The target was an acyl-CoA thioesterase from a Vulcanimicrobiota bacterium.

Target sequence: MRFHIDEPVRWSDVDAAGVVYFGAFVRCFEVAEEELFRAAGVPYGILFDRFDCWLPRVKYSCEFRAPARLGEMMHVIARVRKIGEKSITLEFTIDRPDGVRVADCEIVLVCVDRTTWKAKPVPEGLRAALMPFSD

Starting minibinder sequence: GRAAAEAFAERLLASPEVLRVLRDQMPLAANAPPDEPPSMSIRAGDLEADLTLRFDRETGEFLLVVAARDLSDPEPDVVERTRILGRPRS

Backbone model:
């Protein structure tokens, strides 16, 4: 299942020249991640309690390719690249309305026990909820 | 060159969003014996940076190490910066 959001460039995202910088793209990836989990029926506000886990981001790899401008709507595509034994890999791309790729990102989340912070297997219910977004 | 890599490192250290992404991993860095610390890799044109969140158990402090380079140079210098991000709450 293909997942996307449209996220506006905000006044706080731009420098004095009105150009979006990499911090705004980081924000977009975080919004897209949270909305992906919401669309899967496992929003962060529920999933941590339901599955007794946290999902810290252990690795974050981004490329920023082009600027975006105040007032532009950024098209953010998100998908689950894979679900490992104890980790979830997400992929994101951001395009401007004119079709230019402005950024892309891979994020690795590790499933950890809420008390010990040691890695543990991705719960079956969470794996099943995310699987439809894996293509 | 080196000056562009230095400016890139300083700009990353000044980004509230980048810092927040790494600060959110402080409990992981502090509580688990990680084989690999939480990290962020950023490429912007010819500029490249690796950011690593380390926990110094002796001092109780979190350190952000940024290593940046300008790949437009044939043999780019690595610019390294370290910042103290704080301590876990006692």
């Amino acid at each position: 299942m293909r997942f996307h959001i449209d996220e506006p460039v905000r006044w706080s995202d731009v420098d004095a020249a009105g150009v979006v910088y990499f911090g705004a793209f980081v924000r977009c990836f975080e919004v897209a991640e949270e909305e992906l989990f919401r669309a899967a029926g496992v929003p962060y506000g529920i999933l941590f309690d339901r599955f007794d886990c946290w999902l810290p981001r252990v690795k974050y790899s981004c490329e920023f390719r082009a600027p975006a401008r105040l007032g532009e709507m950024m098209h953010v595509i998100a998908r689950v690249r894979k679900i490992g034994e104890k980790s979830i890999t997400l992929e994101f791309t951001i395009d401007r309305p004119d079709g230019v790729r402005v950024a892309d990102c891979e994020i690795v989340l590790v499933c950890v026990d809420r008390t010990t912070w040691k890695a543990k297997p991705v719960p079956e219910g969470l794996r099943a909820a995310l699987m439809p977004f894996s293509d | 060159g080196r000056a562009a890599a230095e400016a890139f490192a300083e700009r990353l250290l000044a980004s509230p969003e980048v810092l927040r992404v790494l600060r959110d991993q402080m409990p992981l860095a502090a509580n688990a014996p990680p084989d690999e610390p939480p990290s962020m890799s950023i490429r912007a044109g010819d500029l490249e940076a690796d950011l690593t969140l380390r926990f110094d158990r002796e001092t109780g402090e979190f350190l952000l190490v940024v290593a940046a380079r300008d790949l437009s140079d044939p043999e780019p210098d690595v610019v390294e910066r370290t910042r103290i991000l704080g301590r876990p709450r006692s």

Nothing was measured in a lab: every structure and outcome here was a computed prediction.

The first step made two substitutions, E17K and R43H, in the starting design, which served as the template (the best design so far). The binder's Glu17, in helix 2, lay against the target's Gly23 and Val26. Arg43, in strand 1, touched target Glu63 and formed backbone hydrogen bonds with Cys62 and Phe64. With both engineered in, the binder was predicted to be a far looser partner. His43 kept the old contacts, but Lys17 left Val26 and sat near the target's Arg27. Repulsion between these positive charges may have contributed, though neither substitution was tested alone.

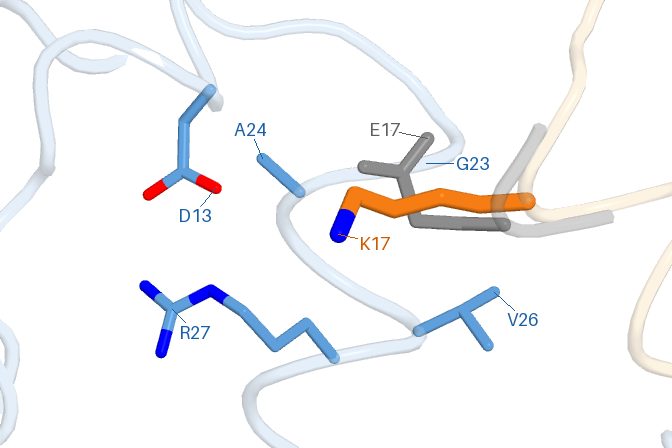
E17K, with the old side chain gray, the new one orange, and target residues including Gly23, Val26 and Arg27 blue. Here and below, any dashes link polar atoms that lie close in one sampled model; the discussion ignores those that don't recur across predictions.

Next came R11F in helix 1, where Arg11 rested on the target's Tyr21 and Phe22. The variant's predicted engagement with the target faded. Phe11 kept Phe22 but exchanged Tyr21 for Val19, suggesting that a rigid ring fitted this aromatic patch less well than a long, flexible arginine.

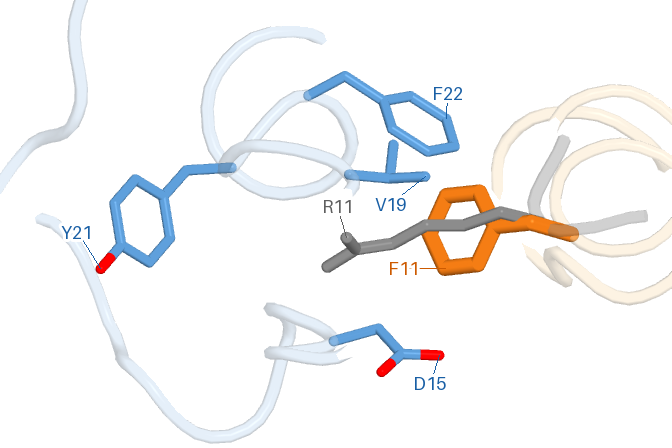
R11F beside the target's Asp15, Val19, Tyr21 and Phe22.

N31Q lengthened a helix 2 side chain that leaned on the target's Trp117. Here the substitution sharply lowered predicted binding. Gln31 only grazed Thr116 and Trp117, although binder Gly45 gained a backbone hydrogen bond to target Phe64. Poorer packing on the tryptophan was a plausible cause, but hardly explained so large a loss.

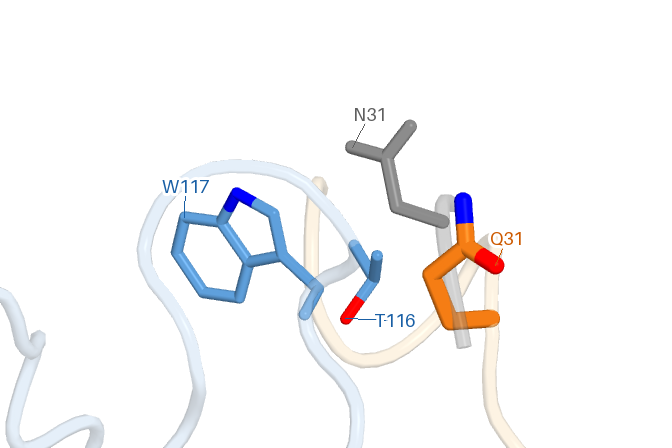
N31Q with the target's Thr116 and Trp117.

R43V placed a short, branched residue where arginine had touched target Glu63 and paired with Cys62 and Phe64. The prediction flagged it as probably indistinguishable from the template, which stayed unchanged. Val43 kept all these contacts, so the position seemed to depend on its backbone more than its charge.

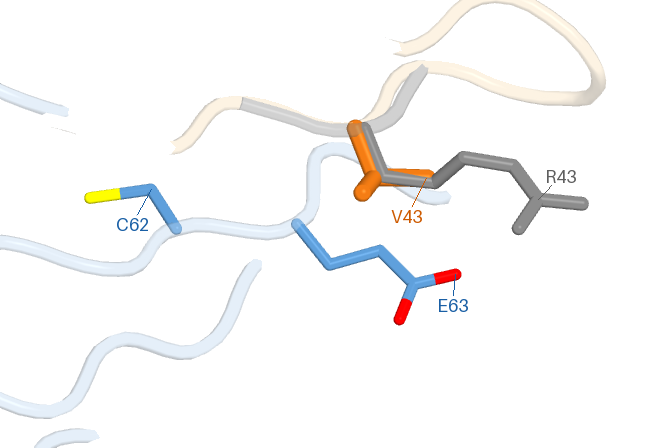
R43V alongside the target's Cys62 and Glu63.

E17V and I42R were tried together. Glu17 had met the target's Gly23 and Val26, and Ile42, in strand 1, its Phe64. The short version: much worse predicted binding. The variant could not be placed reliably on the target, leaving no contacts to interpret. A charge forced against Phe64 was one possible cause, inseparable from the change at position 17.

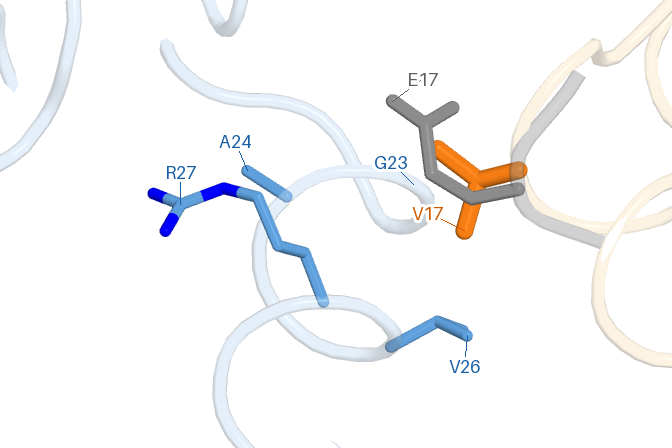
E17V, laid onto the earlier design's pose, near the target's Gly23, Val26 and Arg27.

The following step combined Q25D and A32P. Gln25, in helix 2, lay against the target's Pro56 and Arg57 and hydrogen-bonded to the Arg57 backbone, while the binder's loop residue Ala32 brushed Trp117. Given this pair, the target was expected to find the binder a looser partner. Asp25 held on to Arg57 but lost Pro56, and Pro32 made no lasting contact. Binder Leu28 also left target Val58, and Asn31 left Trp117. Either the shorter side chain or the stiff proline could have disturbed this stretch.

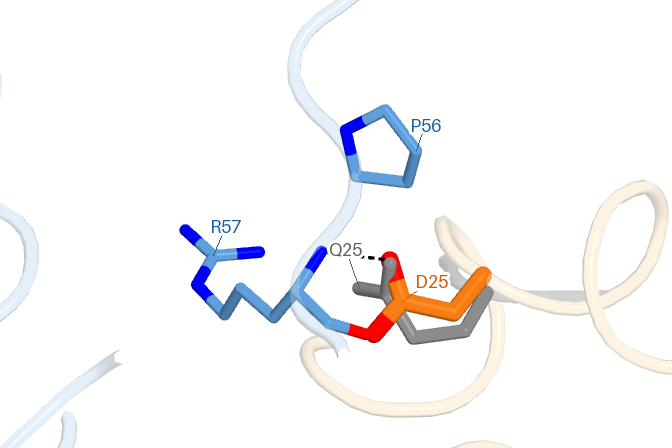
Q25D next to the target's Pro56 and Arg57.

P27L replaced a helix 2 proline that sat against the target's Trp117. Engagement weakened in the prediction. Leu27 still touched Trp117, so the contacts did not explain the result; perhaps proline's ring had set a useful local shape.

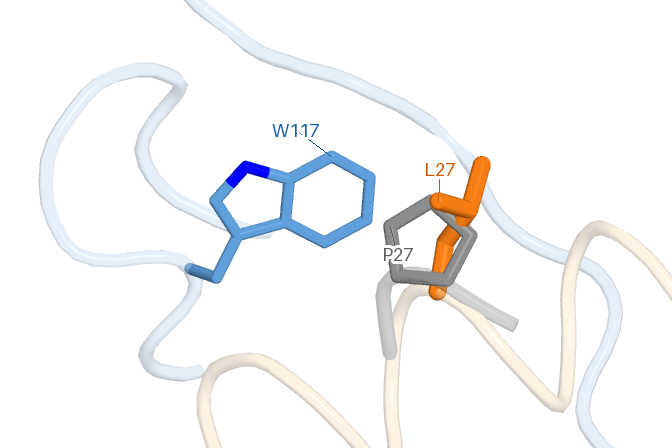
P27L with the target's Trp117.

S39Y enlarged a strand 1 residue whose backbone was hydrogen-bonded to the target's Val58 and Tyr60. Here the substitution lowered modelled binding. Tyr39 kept those bonds and reached target Lys59, but binder Arg11 lost Tyr21 and Leu28 lost Val58. The bulky ring may have shifted how the binder was seated.

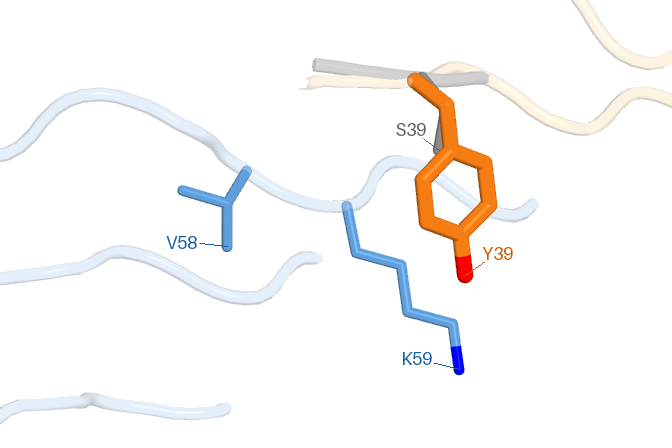
S39Y beside the target's Val58 and Lys59.

R20Y changed the helix 2 arginine that formed a salt bridge with the target's Glu30. This one was flagged in the prediction as far looser than the template. Tyr20 touched Glu30 and hydrogen-bonded to it, while binder Leu28 slipped off Val58. A neutral hydrogen bond was apparently a poor replacement for paired charges.

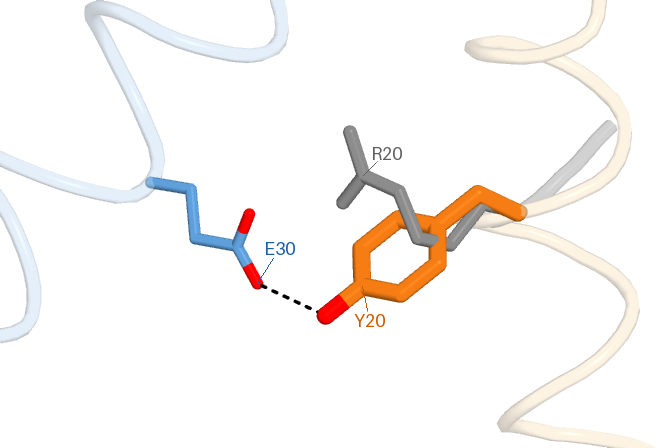
R20Y with the target's Glu30.

P27W and I42E altered the proline lying on target Trp117 and the isoleucine lying on target Phe64. In short, binding was expected to be much worse. No dependable bound arrangement emerged. As with I42R, burying a charge may have been costly, but replacing Pro27 had already hurt on its own, so either substitution could have been responsible.

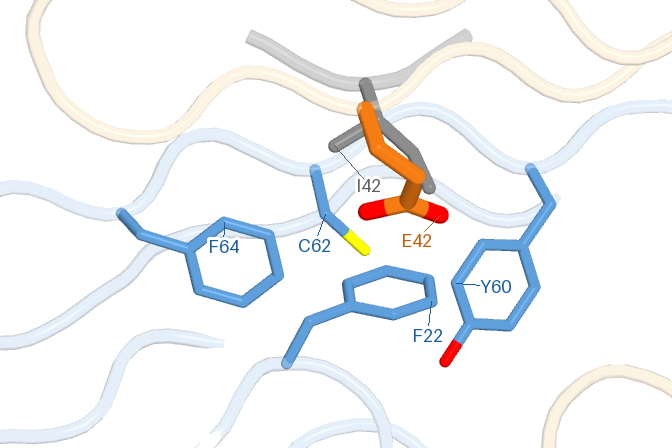
I42E with the target's Phe22, Tyr60, Cys62 and Phe64.

L28Y put an aromatic ring in helix 2, where leucine had touched the target's Pro56, Val58 and Trp117. With it built in, the binder was predicted to be a tighter partner, and this variant became the template. Tyr28 kept those neighbours and also reached Val110 and Val112, although binder Ser41 lost its packing against target Ser61. The larger side chain probably filled this hydrophobic hollow more completely.

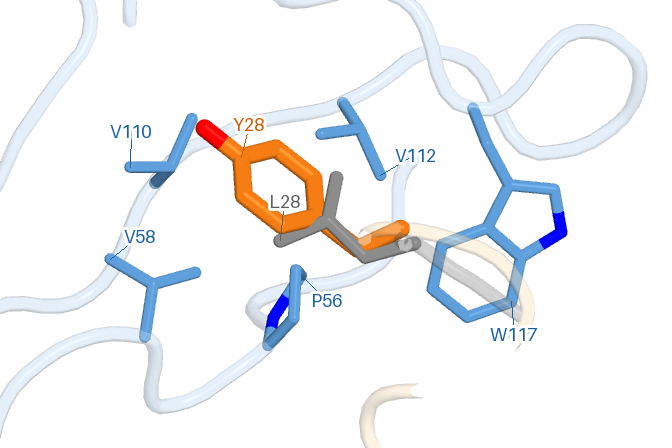
L28Y among the target's Pro56, Val58, Val110, Val112 and Trp117.

A14S added a hydroxyl to a helix 1 residue that had no consistent contact with the target. Predicted engagement remained about steady, and the substitution was not kept. Ser14 merely skimmed target Tyr21, presumably too lightly to matter.

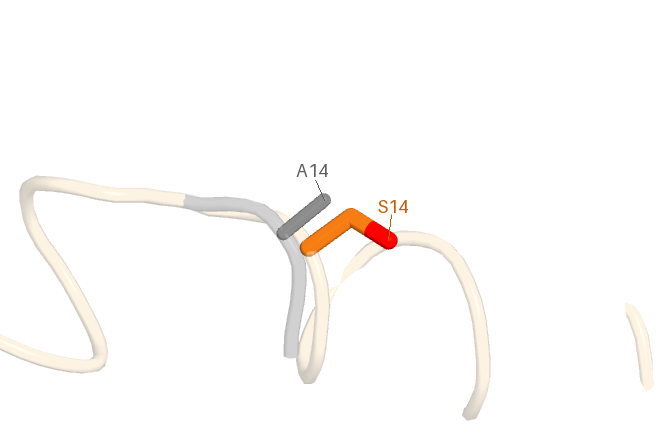
A14S, with no target residue near enough to be drawn.

S39P and I42Y both fell in strand 1, where Ser39 paired with the backbone of target Val58 and Tyr60, and Ile42 touched Phe64. Here the pair lowered computed binding. Tyr42 spread across Tyr60, Cys62 and Phe64, but Pro39 lost the backbone bonds and only grazed Tyr60. Elsewhere, binder Glu17 met target Arg27 and Asp24 gained a salt bridge to Arg57, while Gln25 lost its packing on Pro56 and Arg57. Proline has no amide hydrogen to donate, which made broken strand pairing a likely cause, though not an isolated one.

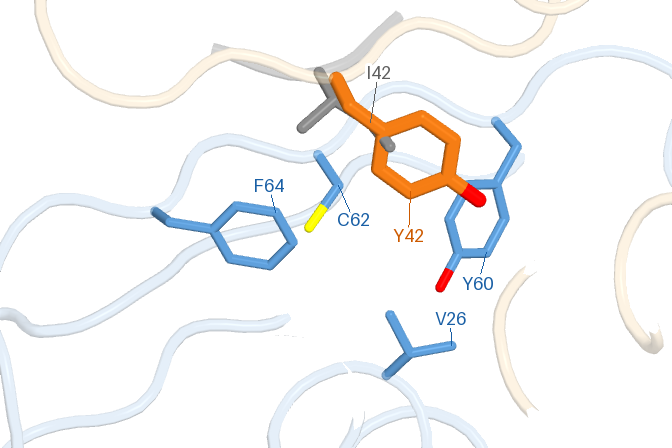
I42Y among the target's Val26, Tyr60, Cys62 and Phe64.

S41V changed the strand 1 serine whose backbone bonded to target Tyr60 and Cys62. The prediction marked it as probably no different from the template, so serine stayed. Val41 made the same bonds, consistent with a role played mainly by the backbone.

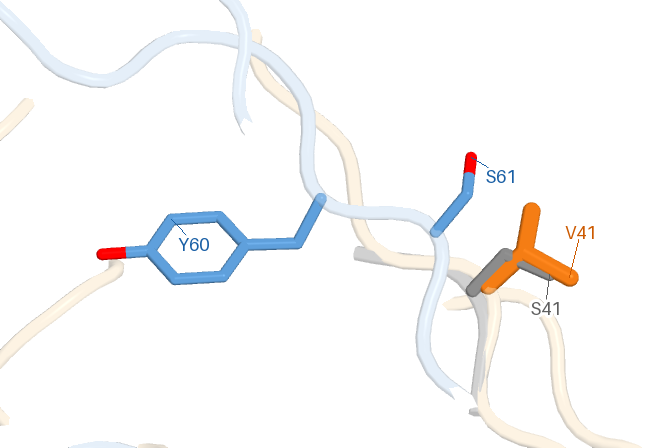
S41V alongside the target's Tyr60 and Ser61.

Another step joined V21A with A44L. Val21, in helix 2, rested on the target's Tyr60, and Ala44, in strand 1, scarcely reached Phe64. The short version: better predicted binding, and both substitutions joined L28Y in the template. Ala21 only brushed target Val26, Glu30 and Tyr60, whereas Leu44 settled against Phe64. The gain could have come from added hydrophobic contact, from less crowding under the helix, or from both.

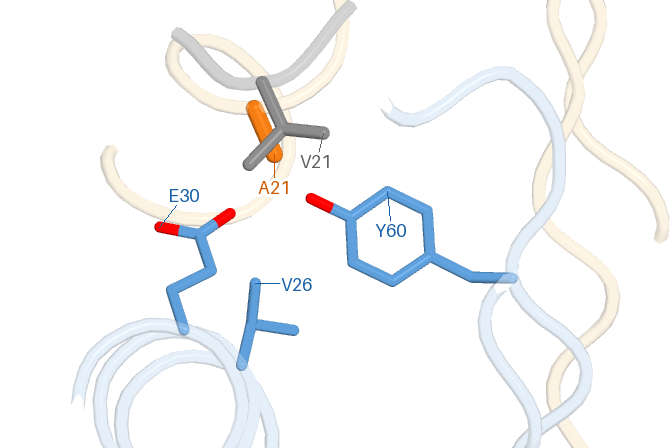
V21A near the target's Val26, Glu30 and Tyr60.

E17D was then paired with N31R. In this template, Glu17 touched target Gly23 and lay near the similarly charged Glu30, while Asn31 leaned on Trp117. The target was expected to find this variant an essentially unchanged partner, and neither substitution was retained. Asp17 kept Gly23 without the close approach to Glu30, Arg31 kept Trp117, and binder Phe8 met target Phe22. Preserved packing on Trp117 may have distinguished Arg31 from Gln31, though the templates differed and opposing effects could have cancelled.

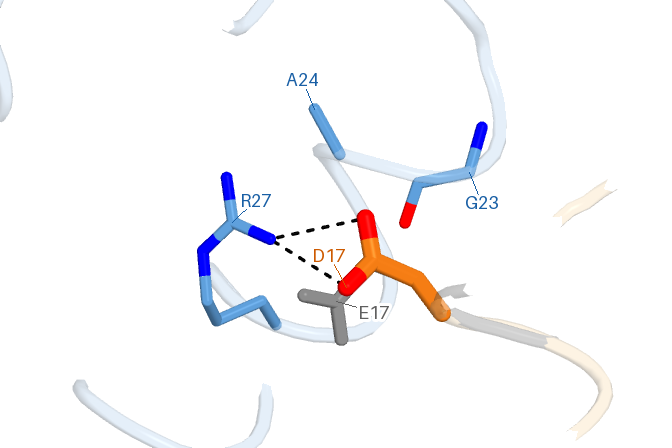
E17D beside the target's Gly23, Ala24 and Arg27.

S39T added a methyl group to the serine paired with target Val58 and Tyr60. Modelled engagement held about level, and the template stood. Thr39 preserved the backbone bonds, while binder Phe8 and Met40 picked up target Phe22 and Val26, respectively, without clear benefit. A small residue that allowed strand pairing seemed to be enough.

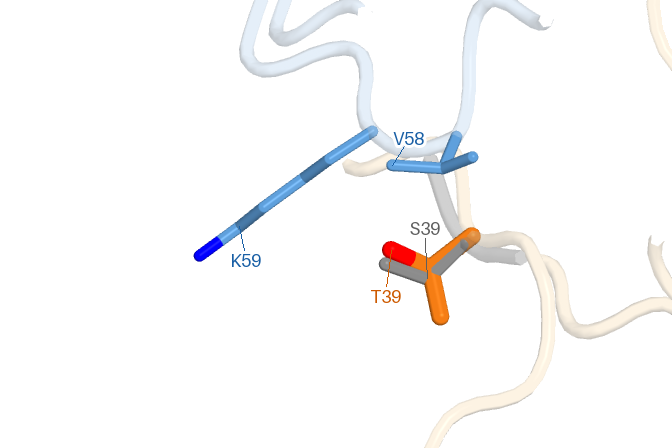
S39T next to the target's Val58 and Lys59.

The best design overall carried V21A, L28Y and A44L. It was predicted to bind better than the starting design, with a confidently modelled interface.

Final sequence: GRAAAEAFAERLLASPEVLRALRDQMPYAANAPPDEPPSMSIRLGDLEADLTLRFDRETGEFLLVVAARDLSDPEPDVVERTRILGRPRS

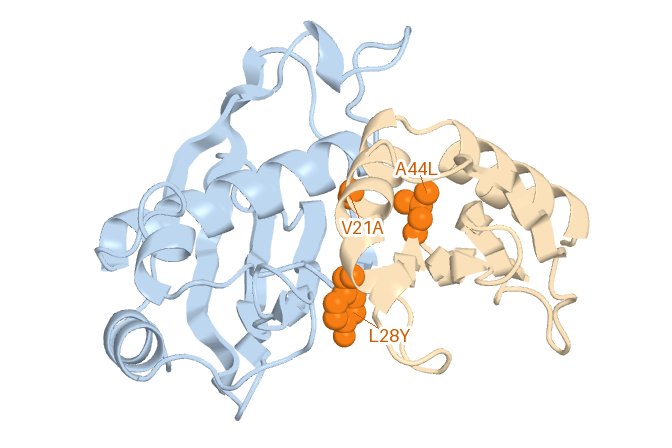
The whole final complex, with the target pale blue, the binder pale orange and the side chains that differ from the start as orange spheres.

The predictions favored a binder whose strand 1 paired, through positions 39, 41 and 43, with the target's backbone from Val58 to Phe64. Valine was tolerated at 41 and 43, while 39 suited a small serine or threonine. Hydrophobic side chains accompanied the pairing: Met40 on target Tyr60, and Ile42 and Leu44 on Phe64. Leu44 was favored together with a small alanine at 21.

In the binder's helices, the predictions favored tyrosine at 28, filling the hollow around target Pro56, Val58, Val112 and Trp117, and arginine at 20, opposite Glu30. They also favored keeping Gln25 on Pro56 and Arg57, Pro27 and Asn31 against Trp117, and Arg11 on Phe22, which Leu12 and Val18 covered as well.

The single substitutions to avoid were R11F, R20Y, P27L, N31Q and S39Y. Charged residues at 42, lysine at 17, proline at 39 and the Q25D and A32P combination were suspect too, though tested only in pairs. Extra contacts generally did not pay when strand pairing or the existing packing around Pro56, Val58 and Trp117 was lost.